Fitting a nanobody to a hemerythrin-like protein

The surface covered by this nanobody was mostly helical, with a hydrophobic patch, a cluster of glutamates and a short loop at one edge. It belonged to a hemerythrin-like domain-containing protein from unclassified Betaproteobacteria. All structures and binding changes here were computed by a model, not measured.

The target sequence: MAEFFWTDDLCTGSPLIDEDHRRLIAYVNALFEAMETAGPSDAMREAMSDLVQYTREHFGREEAEMERVRYVASLAHKSEHTNLMRQIVALKEMLESGGKINVPAVEAFLSEWLREHIVRSDSKLAAALERGARAV

The starting nanobody: QVQLVESGGGLVQAGGSLRLSCAASGFTAGRADEAWYRQAPGKEREWVAAINLLIDEIKYADSVKGRFTISRDNAKNTVYLQMNSLKPEDTAVYYCYVLSIREYWGQGTQVTVSA

Numbering ran sequentially along each chain. At the start, the binder's CDR2 loop set Leu54 against target Gln87, Leu91, Ala105, Val106 and Phe109, with a backbone hydrogen bond to Asn102. CDR1 reached target Gln87, Glu112 and Glu116, while CDR3 lay against Asn83 and Trp113. Each step applied a few swaps to the best design so far, called the reference.

In step 1, I55Y+D56E+I101V was predicted to disfavor complex formation. Binder Tyr55 added target Ala90 and Leu91 to its Met94 contact, and Glu56 still held target Asn102. However, the shorter Val101 lost target Glu80 and His117, and CDR1 lost its hydrogen bonds to Glu112 and Glu116. The starting design remained the reference.

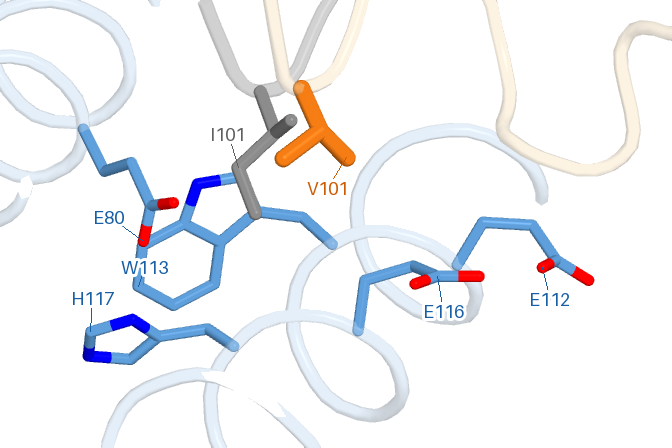
I101V near target Glu80, Trp113, Glu116 and His117, with the old side chain gray, the new one orange and target residues blue. Dashes in these pictures mark polar contacts in a single prediction; the description keeps to bonds found in a majority of the models.

Step 2 brought G30I+A32S+S100V, and predicted affinity diminished versus the reference. Binder Ile30 leaned on target Ala108 and Phe109 but lacked glycine's backbone hydrogen bond to Glu112. Ser32 gained a bond to target Gln87, apparently too little to offset that loss and lost packing on target Glu116 and His117.

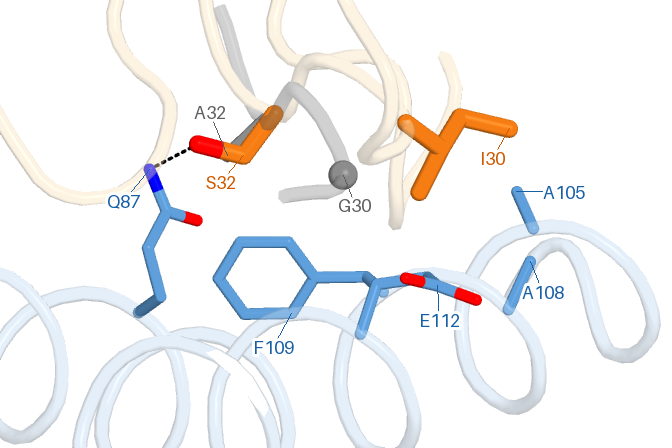
G30I and A32S beside target Gln87, Ala108, Phe109 and Glu112.

Step 3 put L54H+D56S+I101K on the binder; modelled affinity decreased sharply. No reliable bound arrangement emerged, so new contacts could not be read. Both Leu54 and Ile101 had been hydrophobic anchors for the binder, and making them polar plausibly undermined the fit.

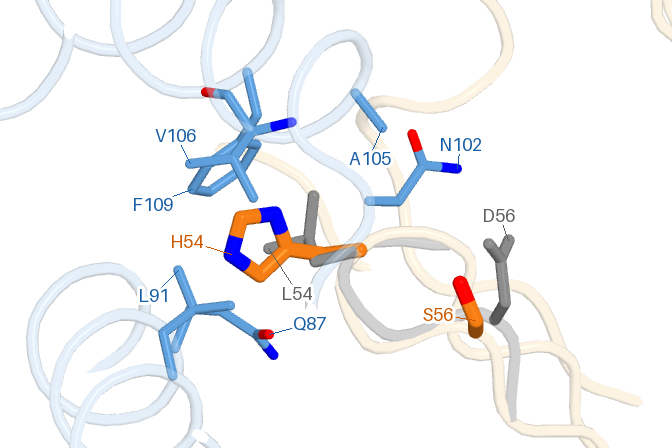
L54H and D56S, laid onto the earlier pose, with target Leu91, Asn102 and Phe109.

In step 4, D33E+I101V was predicted to favor complex formation, and it became the reference. Binder Glu33 only grazed target Gln87, where aspartate had made a hydrogen bond, and Val101 rested on target Glu112, Trp113 and Glu116. Binder Thr28 moved its bond from Glu116 to Glu112, and Ile55 gained target Leu91. These contacts did not clearly explain the gain, and I101V had now featured in both a loss and a win.

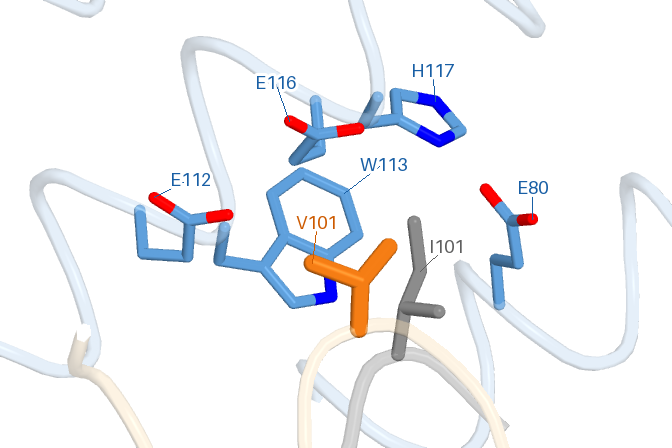
I101V among target Glu80, Glu112, Trp113, Glu116 and His117.

Step 5 tried N52T+I55V+S100F, and computed affinity fell below the reference. Binder Phe100 spread across target Phe109, Glu112, Trp113 and Glu116, much more than serine had. But Thr52 lost asparagine's hydrogen bond to target Gln87, and Val55 no longer reached Leu91. The CDR2 losses may have outweighed the new packing.

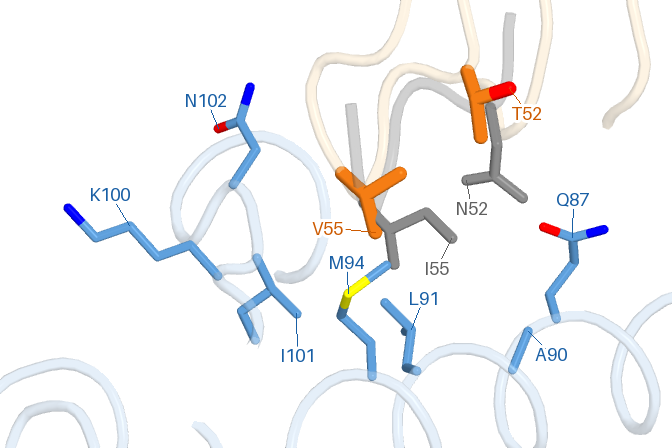
I55V and N52T near target Gln87, Leu91 and Met94.

With L54Y+S100M on the binder in step 6, expected affinity dropped steeply. The model could not place the nanobody with confidence. Binder Ser100 had only brushed the target, whereas Leu54 had been closely surrounded, making the bulkier tyrosine the likelier cause.

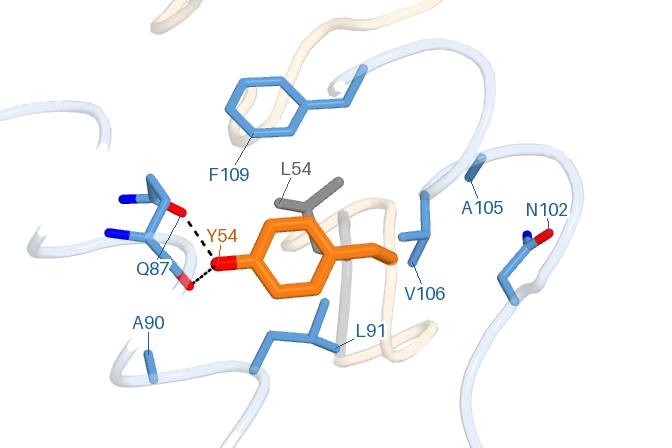
L54Y with target Gln87, Leu91, Ala105, Val106 and Phe109.

In step 7, L54Y+D56S was predicted to strongly disfavor complex formation, again without a dependable structure. Serine may have cost binder Asp56's hydrogen bond to target Asn102, but the shared swap was L54Y. The hydrophobic patch seemed to suit a branched aliphatic chain better than a ring.

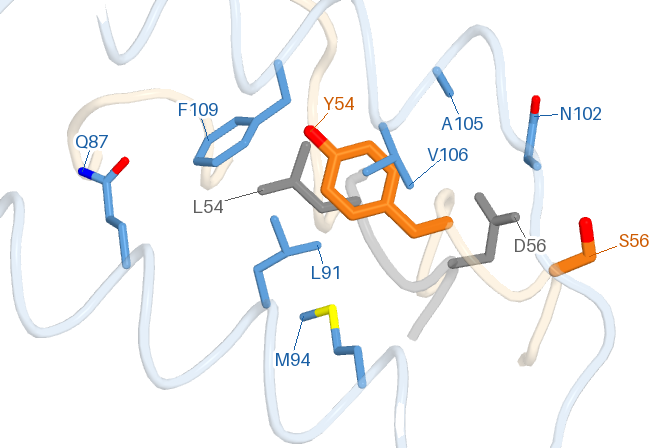
L54Y and D56S beside target Leu91, Asn102 and Phe109.

Step 8 introduced S100R+E103S, and predicted affinity diminished. Binder Arg100 and Arg31 both formed salt bridges with target Glu112, Glu33 paired with target Arg86, and Ser103 bonded to target Asn83. Only binder Thr28's bond to Glu112 disappeared, so the contacts did not explain the decline.

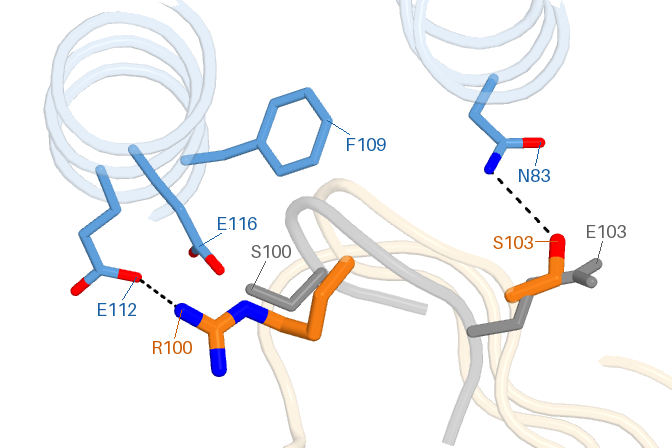
S100R and E103S near target Asn83 and Glu112.

Step 9 placed A29S+S100K on the binder; modelled affinity increased, and both swaps were carried forward. Ser29 traded alanine's packing on target Ala108 for a hydrogen bond to Glu112, which binder Thr28 released. Lys100 formed a salt bridge with the same glutamate, and binder Glu33 paired with target Arg86. A positive charge suited this acidic spot chemically, but arginine had also bridged it in step 8, so the bridge alone did not guarantee a gain.

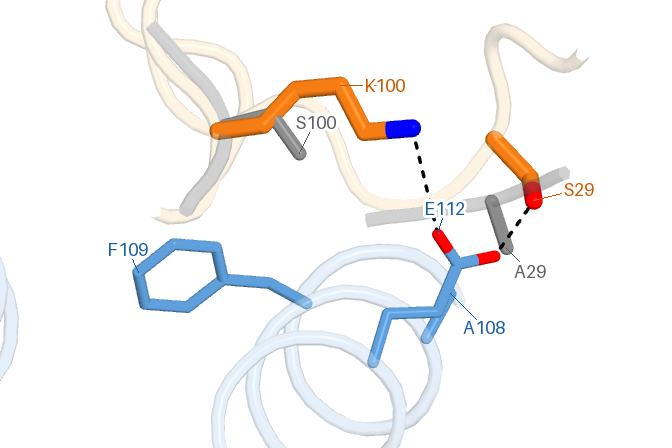
S100K and A29S with target Ala108, Phe109 and Glu112.

In step 10, S29W+G30D+N52T was computed to weigh heavily against complex formation. No trustworthy placement was found. Possible causes included losing binder Ser29's bond to target Glu112, putting an aspartate near that glutamate, and losing binder Asn52's bond to target Gln87.

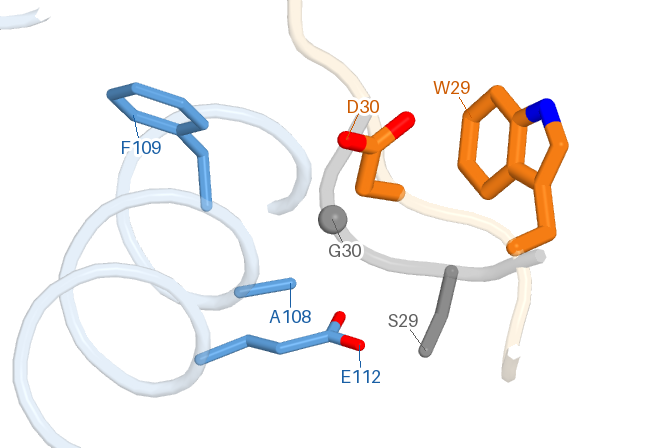
G30D and S29W beside target Ala108, Phe109 and Glu112.

Step 11 tested E33Y+L53I+D56R, and predicted affinity fell far below the reference. Binder Ile53 kept the backbone bond to target Asn102, and Arg56 bonded to both Asn102 and the backbone of target Ile101. But Tyr33 gave up the salt bridge to target Arg86, the nanobody shifted, and its Ala32, Asn52 and Leu54 all lost target Gln87. Extra contact with the loop apparently could not replace that hold on the helix.

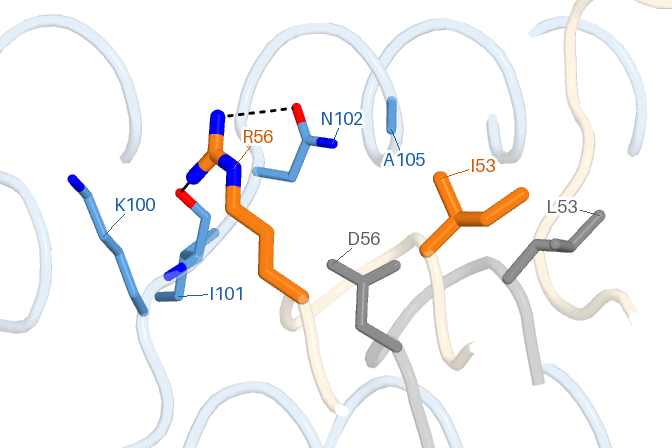
D56R and L53I near target Lys100, Ile101 and Asn102.

With S29R+L54F+D56R on the binder in step 12, computed affinity decreased greatly, and the binding geometry was uncertain. Phenylalanine kept position 54 hydrophobic, suggesting that leucine's shape mattered too, although the accompanying arginines could also have been responsible.

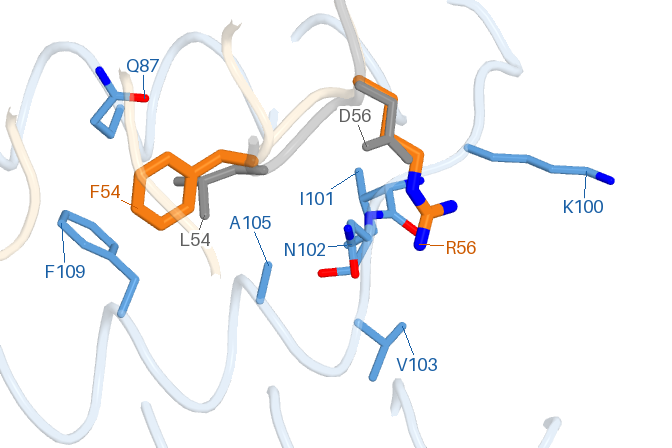
L54F and D56R, laid onto the earlier pose, with target Gln87, Asn102 and Phe109.

In step 13, G30R+N52D was predicted to strongly disfavor the complex, and no convincing structure resulted. Binder Gly30 had skimmed target Ala108, Phe109 and Glu112, perhaps leaving little room for arginine. Asp52 also put a charge where a neutral amide had bonded to target Gln87.

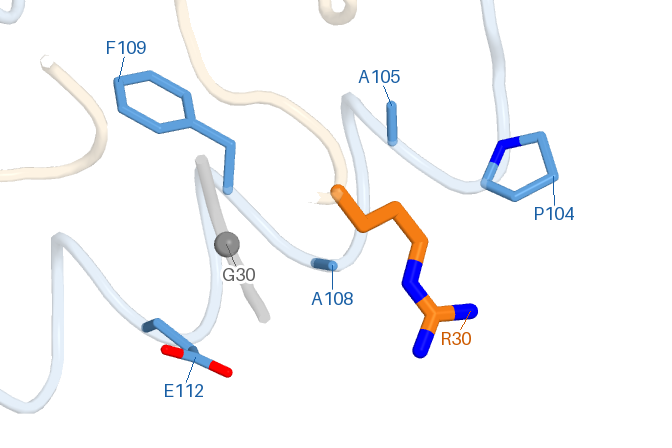
G30R, laid onto the earlier pose, near target Ala108, Phe109 and Glu112.

Step 14 brought L53M+R102F, and expected affinity diminished versus the reference. Binder Met53 preserved the backbone bond to target Asn102. Phe102 lay against target Glu80 and Arg120, removing a close approach of positive charges but also arginine's salt bridge to Glu80. That bridge may have been worth more than the relief.

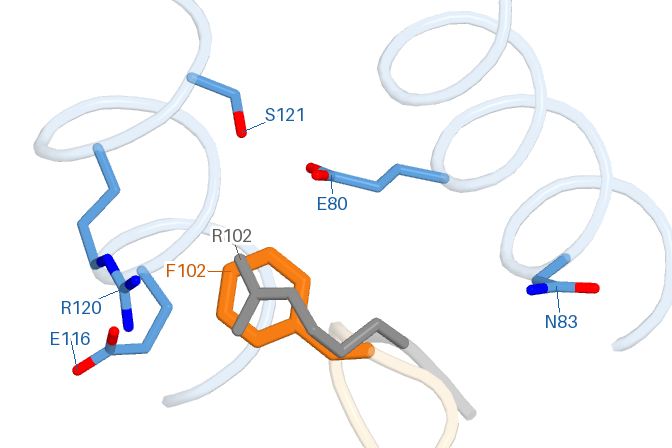
R102F with target Glu80, Glu116 and Arg120.

Step 15 put S29E+D56L+Y97S on the binder; predicted affinity increased, making this the reference. Leu56 packed against target Asn102 in place of aspartate's hydrogen bond, Glu29 lost serine's bond to target Glu112, and Ser97 gave up a faint touch on target Arg86. Elsewhere, binder Ile55 reached target Ala90, Lys100 settled against Glu112, and Val101 gained a backbone bond to Asn83. The benefit may have been indirect, and no single swap could be credited.

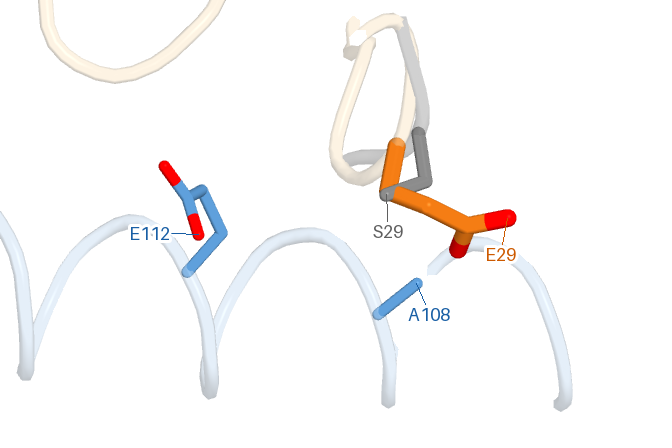
S29E beside target Ala108 and Glu112.

In step 16, G30Y+V101Y+R102T was predicted to strongly disfavor complex formation. Binder Tyr30 lay on target Ala108 and Glu112, while binder Phe27 and Lys100 lost their packing on that glutamate. Tyr101 reached target Arg120 but lost Glu80 and the backbone bond to Asn83. Thr102 gave up salt bridges to target Glu80 and Glu116, so the added bulk seemed a poor trade for those polar contacts.

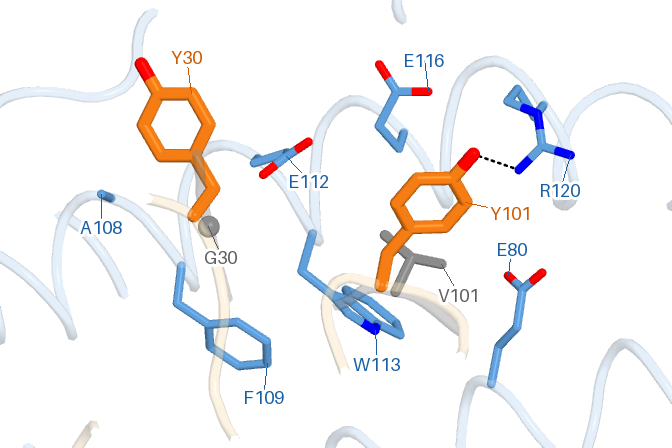
V101Y and G30Y near target Glu80, Ala108, Glu112, Trp113 and Arg120.

The best design came from step 15. It differed from the start by A29E+D33E+D56L+Y97S+S100K+I101V and was predicted to bind far better, with a confidently modelled interface.

Its sequence: QVQLVESGGGLVQAGGSLRLSCAASGFTEGRAEEAWYRQAPGKEREWVAAINLLILEIKYADSVKGRFTISRDNAKNTVYLQMNSLKPEDTAVYYCSVLKVREYWGQGTQVTVSA

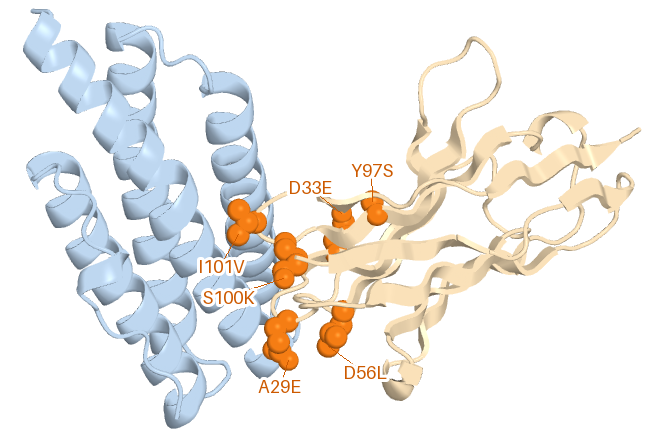
The final complex, with the target pale blue, the binder pale orange and side chains that differ from the start as orange spheres.

The predictions favored a binder with leucine at 54 on the target's hydrophobic patch, Ile55 beside it, and the backbone of 53 and 54 bonded to target Asn102. They favored a small Ala32 and the neutral amide of Asn52 at target Gln87. In CDR3, they preferred Leu99 against target Asn83 and Gln87, a compact hydrophobic Val101 on Trp113, and positive Lys100 and Arg102 facing target Glu112, Glu80 and Glu116. Although swaps were never tested alone, the predictions argued against rings at binder position 54, replacing Gly30 or Asn52, and trading Arg102's salt bridges for extra packing.